Side-chain changes in a nanobody modelled against a BrnT family toxin

The target is a bacterial BrnT family toxin: MSKARFEWDENKDVENREKHGVAFSLAQYAFADPHRVIAEDLAHSEGEQRYFCFGKVEGGILTVRFTYRSGVIRIFGAGYWRKGKAIYEHNN

The starting binder is a nanobody, numbered sequentially along its chain: QLQLVESGGGLVQAGGSMRLSCAASGTIINYAMGWHRQAPGKQRELVARIGLFETEYDDSVKGRFTISRDNTKNTVYLQMNSLKVEDTAVYYCAAKRFVIINFNRGDPEYWGQGTQVTVSS

Folding the sequences together gives this model.
Amino acid sequence: MSKARFEWDENKDVENREKHGVAFSLAQYAFADPHRVIAEDLAHSEGEQRYFCFGKVEGGILTVRFTYRSGVIRIFGAGYWRKGKAIYEHNN
Amino acid sequence: QLQLVESGGGLVQAGGSMRLSCAASGTIINYAMGWHRQAPGKQRELVARIGLFETEYDDSVKGRFTISRDNTKNTVYLQMNSLKVEDTAVYYCAAKRFVIINFNRGDPEYWGQGTQVTVSS
């Protein structure tokens, strides 16, 4: 099969599970939601562009922080946050 | 076609406080909102920007200025404390869409007409 479309730092994954209760292996499923919303993180305008994906996962709206390079999604944060839920609901 | 209207500027003594408001003609939830300023003879510079989770401040205003937004009122604010004469400028509200639905990300940054802030010593 094709190579995986997702990658992440293992230490960041452990940190995210400890802080937010979300594994990045779960976070990738936000991208499978056909109603997902993608946004740029414009507050950090220099360096590699950062994004958010808001998608339904396990009955909640997950906010996933990622970068995108050469067809690969690199996840570096994820959580069930009210602000991301609000954006998802406004745009659906 | 988002329209932005600033208010709250005026004359204030150094050390004083002032709150600027920016009213948008439509919903701002999908936008990063910001304040820029332009002093006489200077280029327009970023003062503060507020996105989804994070804020950004110019080093010259950190600890003195606070940007905030109220998405239900489509309004963004700049609380300015401990004002200095060098804060004198025209302050502009700006909006840039961060939500990407169909890769139509070419929307321009929207700007207000500005409000004058003058800090006297």
């Amino acid at each position: 099969m094709s190579k995986a479309r997702f990658e992440w730092d293992e230490n960041k994954d452990v940190e995210n599970r400890e802080k937010h209760g979300v594994a990045f292996s779960l976070a990738q499923y936000a991208f499978a939601d056909p109603h997902r919303v993608i946004a740029e993180d414009l507050a950090h305008s220099e360096g590699e562009q950062r994004y958010f994906c808001f998608g339904k996962v396990e009955g909640g709206i997950l906010t996933v922080r990622f970068t995108y390079r050469s067809g690969v999604i690199r996840i570096f944060g994820a959580g069930y946050w009210r602000k991301g839920k609000a954006i998802y609901e406004h745009n659906n | 076609q988002l329209q932005l209207v600033e208010s709250g500027g005026g004359l204030v003594q150094a050390g004083g406080s002032m709150r600027l408001s920016c009213a948008a003609s439509g919903t701002i939830i999908n936008y990063a909102m910001g304040w820029h300023r332009q002093a006489p003879g200077k280029q327009r510079e970023l003062v503060a920007r507020i996105g989804l989770f994070e804020t950004e401040y110019d080093d010259s205003v950190k600890g003195r200025f606070t940007i905030s937004r109220d998405n239900t009122k489509n309004t963004v604010y700049l609380q300015m404390n401990s004002l200095k004469v060098e804060d004198t400028a025209v302050y502009y509200c700006a909006a840039k869409r961060f939500v990407i639905i169909n890769f139509n990300r070419g929307d321009p940054e929207y700007w207000g007409q500005g409000t004058q802030v003058t800090v006297s010593s």

Every structure and outcome here reflects a computed view of the interface, and none comes from a laboratory measurement.

What happens when the binder takes Ala32Ser/Arg49Tyr/Phe53Tyr/Arg105Asn? Its Ala32 rests against target Leu42, which Arg49 grazes. Its Phe53 sits among target Phe52, Thr63, Trp81 and Lys83, and its Arg105 forms a salt bridge with target Glu40. The variant ranks lower, so the starting design remains the incumbent, the best so far. No reliable bound arrangement emerges. An added hydroxyl among the aromatic rings or the missing charge could be responsible, but this round cannot separate them.

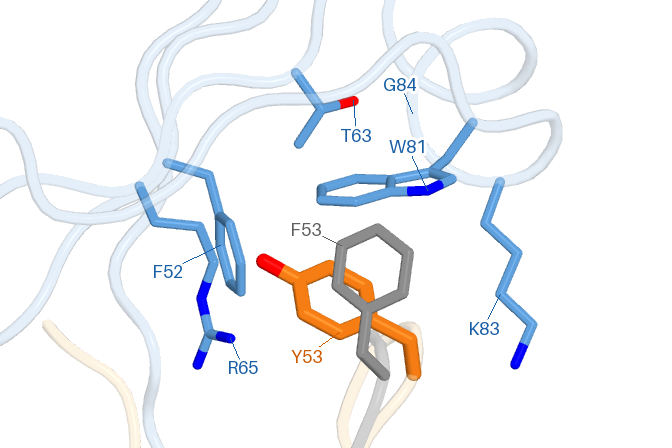
Phe53Tyr overlaid on the earlier pose, with the old side chain gray, the new one orange, and target residues including Phe52, Thr63 and Trp81 blue. Dashes in these pictures mark polar contacts in a single prediction; a bond that most other predictions lack is treated as absent in the text.

How does Ile29Ser/Phe53Trp/Glu56Val/Arg105His compare? Binder Ile29, in CDR1, lies against Ala86, Ile87 and His90 of a target helix, and binder Glu56 brushes target Ala43. The binder's Phe53 and Arg105 have the contacts just described. The result is a predicted loss, with the binder's placement uncertain. Serine offers less nonpolar surface, tryptophan needs more room and histidine is usually uncharged, so several explanations are plausible.

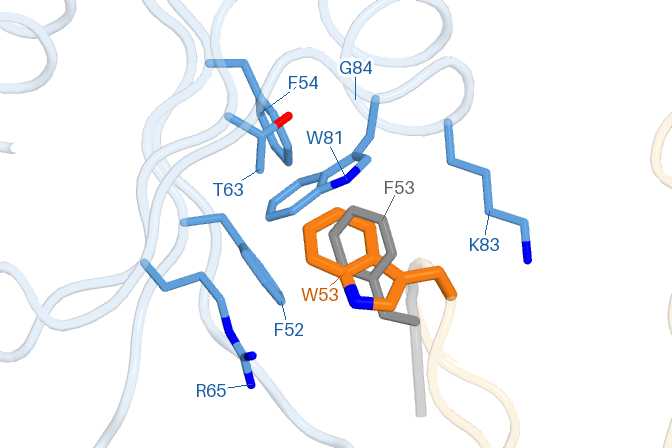
Phe53Trp among target Phe52, Phe54, Thr63, Trp81 and Lys83.

What follows from Thr27Ala/Ile29Leu/Val99Leu/Ile100Pro? Binder Thr27 and Ile29 both meet target His90. In CDR3, Val99 touches target Val37, while Ile100 makes a backbone hydrogen bond with target Ile38 and lies against Ile38, Glu40 and Tyr51. The set is computed to be unfavorable and yields no dependable contacts. Proline lacks an amide hydrogen and may disrupt pairing with the target strand, though the other changes could contribute.

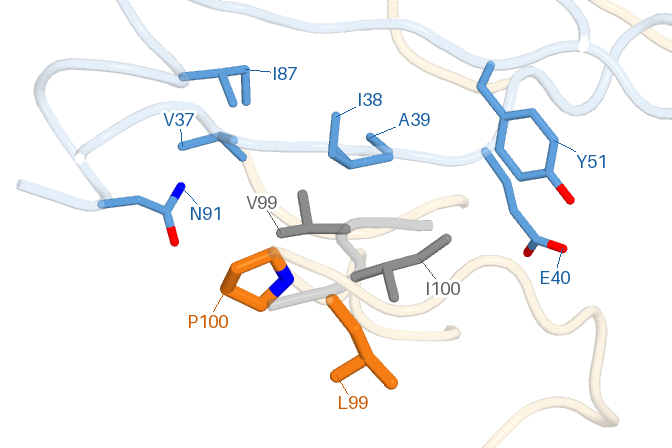
Ile100Pro and Val99Leu beside target Val37, Ile38, Glu40 and Tyr51.

Where does Phe98Asp/Val99Ala/Ile100Leu/Arg105Pro land? Binder Phe98 contacts target Ala39, Leu42 and Ile87 and pairs its backbone with that of Glu40. The other three residues cover target Val37, Ile38, Glu40 and Tyr51. The ranking is about level, and the incumbent stays. The binder is modelled in a different pose, where Asp98 forms a salt bridge with target Arg36 and Leu100 meets target Arg36 and Ile38. Its Ala99 and Pro105 find no lasting partners. The new contacts may offset those given up.

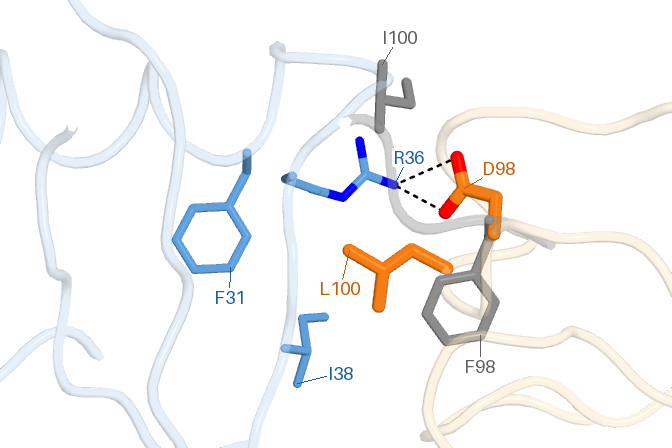
Ile100Leu and Phe98Asp near target Phe31, Arg36 and Ile38, with the earlier binder overlaid on the variant's pose.

What does Ile100Leu do alone? The binder's isoleucine pairs with the backbone of target Ile38 and touches Ile38, Glu40 and Tyr51. This variant ranks higher and becomes the incumbent. Leu100 keeps the hydrogen bond and the packing against target Ile38 and Glu40, but drops Tyr51. The contacts alone do not explain the gain. Perhaps leucine, which branches farther from the backbone, fits more comfortably against the strand.

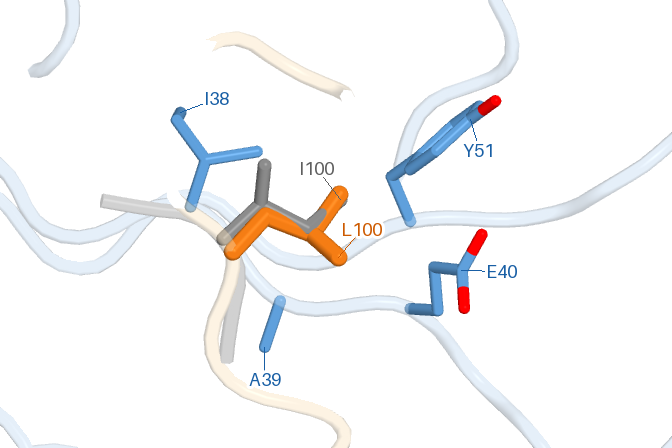
Ile100Leu with target Ile38, Ala39, Glu40 and Tyr51.

How does the design respond to Thr27Tyr? The small CDR1 threonine leans on target His90. The prediction is essentially unchanged, and the change is set aside. Tyrosine rests on the same histidine, so its larger ring apparently adds little.

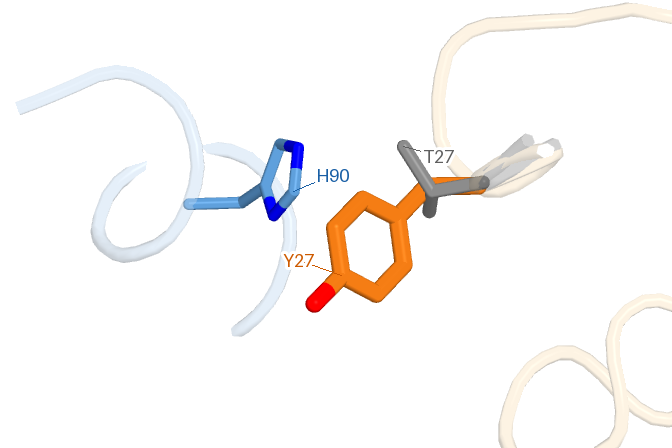
Thr27Tyr next to target His90.

What is the effect of Arg105Ile? In the incumbent, this CDR3 arginine forms a salt bridge with target Glu40. The change brings a predicted loss, and the complex is no longer modelled with confidence. Isoleucine cannot pair with a carboxylate, which suggests that the charge helps in this pose. The earlier variant that held level without Arg105 sat differently on the target.

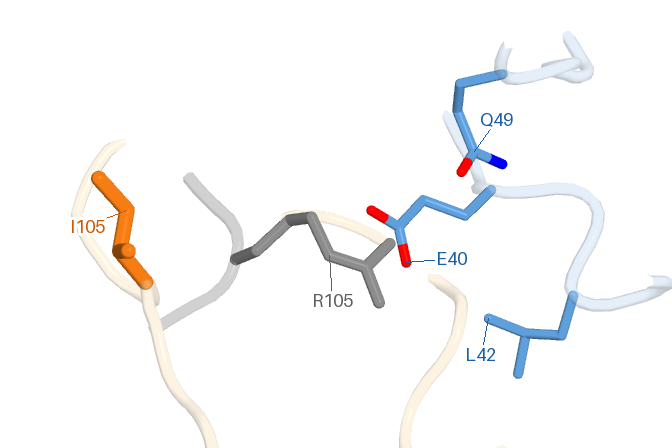
Arg105Ile near target Glu40, Leu42 and Gln49.

What comes of Arg49Glu? This CDR2 arginine donates a hydrogen bond to the backbone of target Leu42. The variant ranks far lower, with no trustworthy placement. Glutamate is shorter and cannot donate that bond. It may also be repelled by the acidic stretch of the target that includes Glu40 and Asp41.

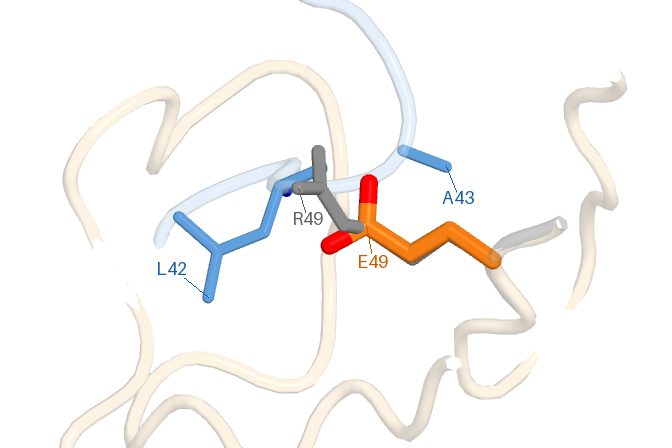
Arg49Glu overlaid on the earlier pose, beside target Leu42 and Ala43.

How does Thr27Asp fare? Binder Thr27 still rests against target His90. The outcome is roughly a tie, so the incumbent keeps threonine. Aspartate only skims the histidine, and binder Ile29 loses its contact with target Ala86. With both tyrosine and aspartate tolerated, position 27 seems to make few demands.

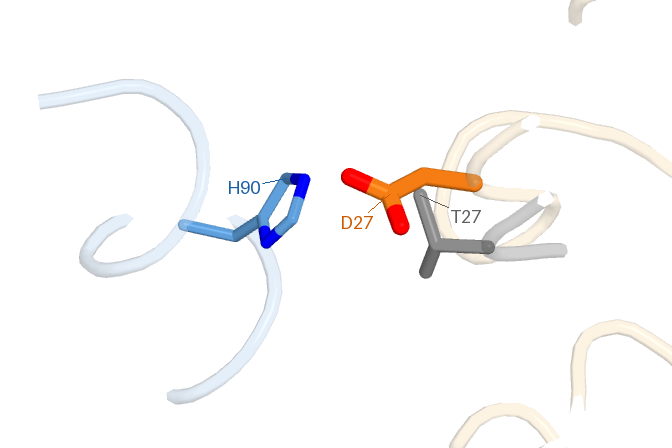
Thr27Asp alongside target His90.

Where does Leu52Met leave the design? Binder Leu52, in CDR2, nestles against target Phe52, Phe54, Lys83 and Ile87, with a backbone hydrogen bond to Lys83. The change is computed to be unfavorable and is dropped. The variant's contacts cannot be placed reliably. Methionine is also nonpolar, but its longer, more flexible chain may fill this patch less snugly than a branched one.

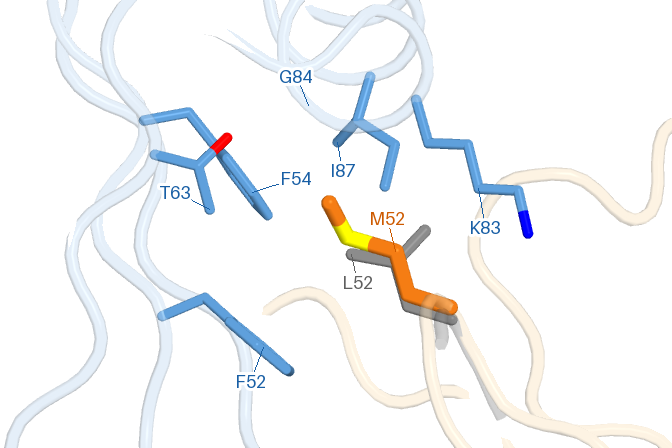
Leu52Met with target Phe52, Phe54, Lys83 and Ile87.

What about Thr27Tyr/Leu52Ile/Phe103Leu/Asn104Arg? Binder Thr27 touches target His90, and binder Leu52 occupies the patch just described. The binder's Phe103 and Asn104 make no consistent contact. The combination is a predicted gain, and all four changes join Leu100 in the incumbent. Tyr27 stays on the histidine, Ile52 keeps the three hydrophobic partners but leaves target Lys83, and Leu103 and Arg104 remain without regular partners. Binder Phe98 also parts from target Ala39. Isoleucine may suit the patch better, or the CDR3 changes may act through loop shape or charge. No single change can take the credit.

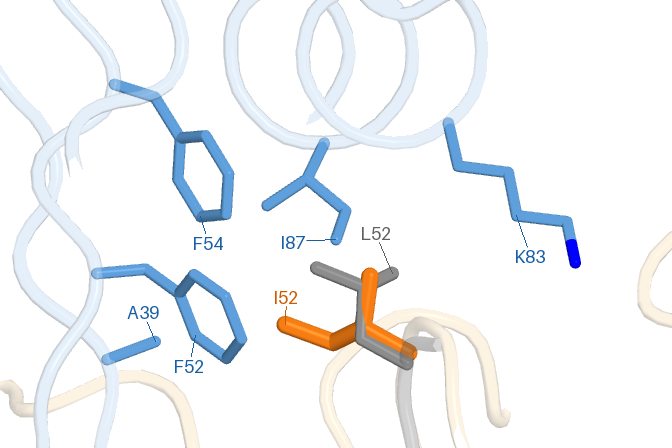
Leu52Ile among target Ala39, Phe52, Phe54, Lys83 and Ile87.

How does Ile52Leu/Arg97Pro/Val99Gly/Pro108Lys rank? Binder Ile52 lies against target Phe52, Phe54 and Ile87. In CDR3, Arg97 grazes target Leu42, Val99 meets target Val37, and Pro108 has no lasting partner. The outcome is a large predicted loss, without a settled arrangement. Rigid proline and flexible glycine could both disturb the segment that pairs with the target's backbone, although none of the four changes is isolated here.

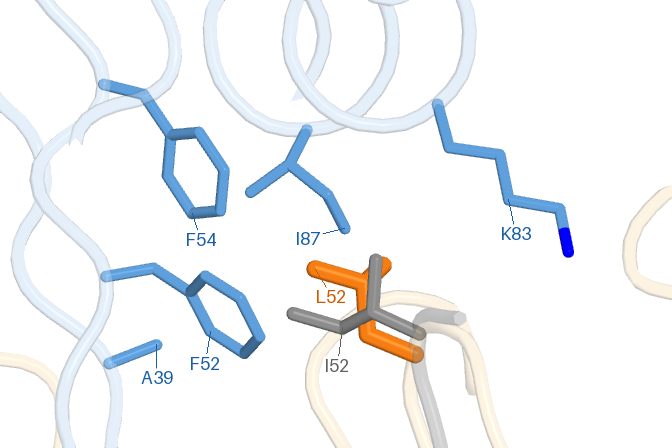
Ile52Leu beside target Ala39, Phe52, Phe54, Lys83 and Ile87.

What does Lys96Tyr bring? The binder's lysine, near the start of CDR3, rests on target Leu42. This variant ranks far below the incumbent, and its position on the target is unclear. A stiff ring may not fit where the slender lysine does, and removing a positive charge near the target's acidic loop could add to the cost.

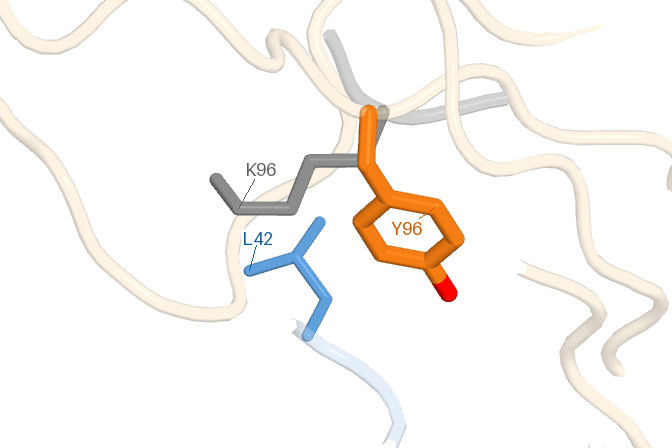
Lys96Tyr next to target Leu42.

How does Phe98Asp behave on its own? Binder Phe98 now touches target Leu42 and Ile87 and shares a backbone hydrogen bond with Glu40. The change is computed to be strongly unfavorable, leaving no dependable model of the complex. A carboxylate is probably a poor match for those nonpolar neighbors. When aspartate was tolerated earlier, it came with other changes and a different pose that paired it with target Arg36.

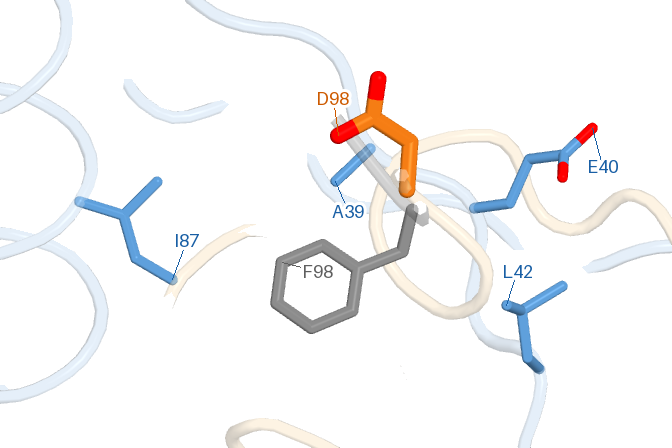
Phe98Asp overlaid on the earlier pose, near target Ala39, Glu40, Leu42 and Ile87.

What results from Ile52Leu/Phe98Pro/Val99Ala/Glu109Asp? Binder Ile52 covers the target's hydrophobic patch, Phe98 pairs with target Glu40, and Val99 touches target Val37. Binder Glu109 has no regular contact. The predicted loss is large, and the binder finds no convincing placement. Proline may break the backbone pairing while alanine gives up nonpolar surface, but the round cannot apportion the effect.

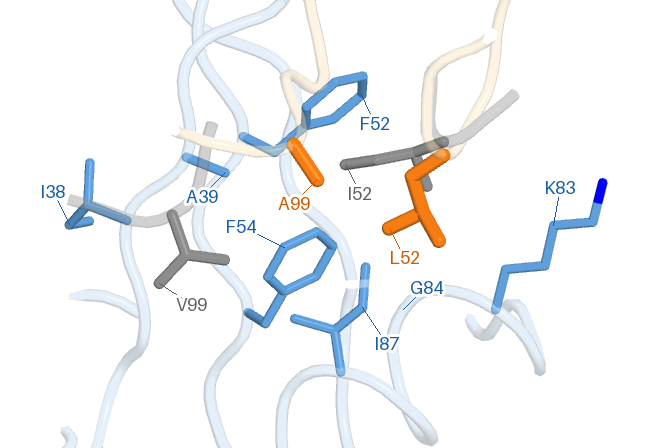
Ile52Leu and Val99Ala overlaid on the earlier pose, with target Ile38, Ala39, Phe52, Phe54 and Ile87.

Where does Lys96Trp stand? The incumbent's Lys96 still leans on target Leu42. Tryptophan ranks far lower and gives no reliable contacts. Two aromatic replacements have now had the same result, consistent with limited room, a useful positive charge, or both.

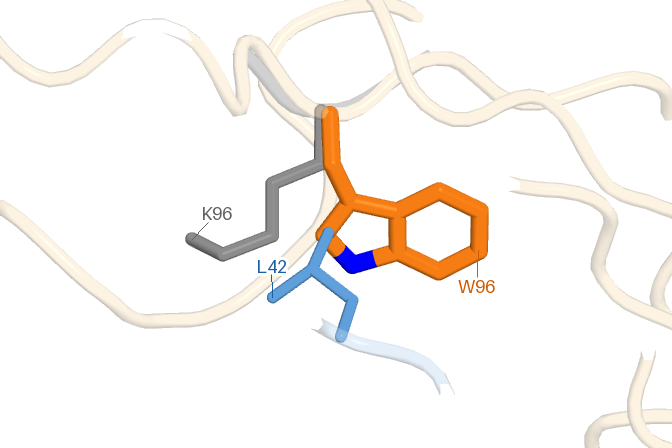
Lys96Trp alongside target Leu42.

What happens with Phe53Pro? The binder's phenylalanine ring sits among target Phe52, Thr63, Trp81 and Lys83. The change is computed to be highly unfavorable, and the bound arrangement becomes uncertain. Proline probably cannot reach the surface that the ring covers, and it may also bend CDR2 out of shape.

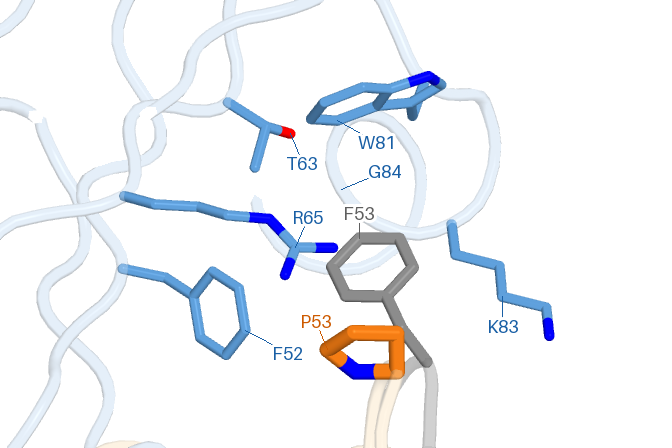
Phe53Pro overlaid on the earlier pose, among target Phe52, Thr63, Trp81 and Lys83.

How does Phe98Leu compare? Binder Phe98 lies against target Leu42 and Ile87 while its backbone bonds to Glu40. The variant ranks far higher and becomes the incumbent. Leu98 keeps the backbone bond and now rests against target Glu40 itself. Binder Arg49 gains packing against target Leu42 as binder Lys96 loses it. The smaller nonpolar side chain may let the binder settle more easily against this loop, though the contacts do not fully explain the size of the gain.

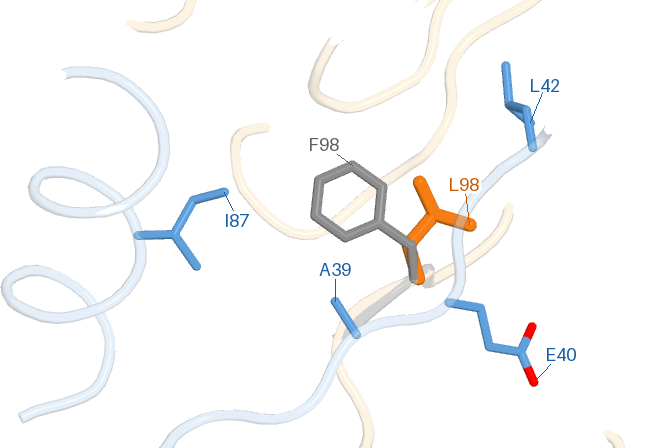
Phe98Leu with target Ala39, Glu40, Leu42 and Ile87.

The best design overall carries Thr27Tyr/Leu52Ile/Phe98Leu/Ile100Leu/Phe103Leu/Asn104Arg. It ranks far higher than the start, and its interface is predicted with moderate confidence.

Its sequence is: QLQLVESGGGLVQAGGSMRLSCAASGYIINYAMGWHRQAPGKQRELVARIGIFETEYDDSVKGRFTISRDNTKNTVYLQMNSLKVEDTAVYYCAAKRLVLINLRRGDPEYWGQGTQVTVSS

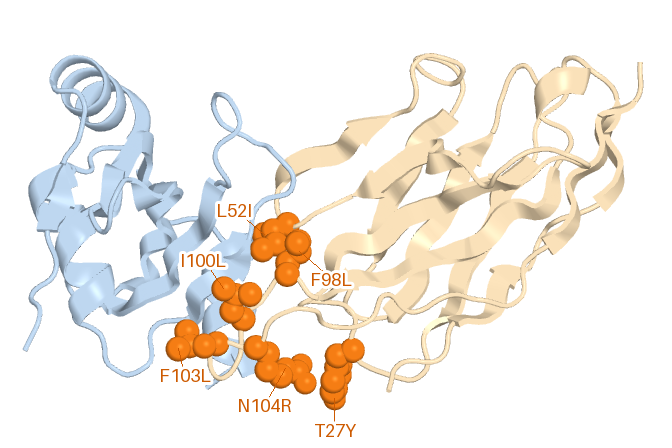
The whole final complex, with the target pale blue, the binder pale orange and the side chains that differ from the start as orange spheres.

Against this target, the predictions favor a CDR3 whose backbone pairs with target Ile38 and Glu40. Leucine is the best residue tried at binder positions 98 and 100, each supported by a single change, and Val99 between them meets target Val37. In CDR2, the favored side chains are a branched nonpolar one at 52, against target Phe52, Phe54 and Ile87, and phenylalanine at 53, beside target Phe52 and Trp81. The binder's Ile29 and Asn30 meet the target helix, and its Glu54 forms a salt bridge with target Arg65, although none of these three is tested alone. Binder position 27 accepts quite different side chains.

The predictions also favor keeping the binder's Arg49, Lys96 and Arg105 near the target loop from Glu40 to Leu42, even though only Arg49 retains a steady contact in the final model. They argue against an acid at 49, an acid at 98 in this pose, large aromatics at 96, methionine at 52 and proline at 53. Proline or glycine in the backbone-pairing stretch of CDR3 also looks risky, though that evidence comes only from combined changes.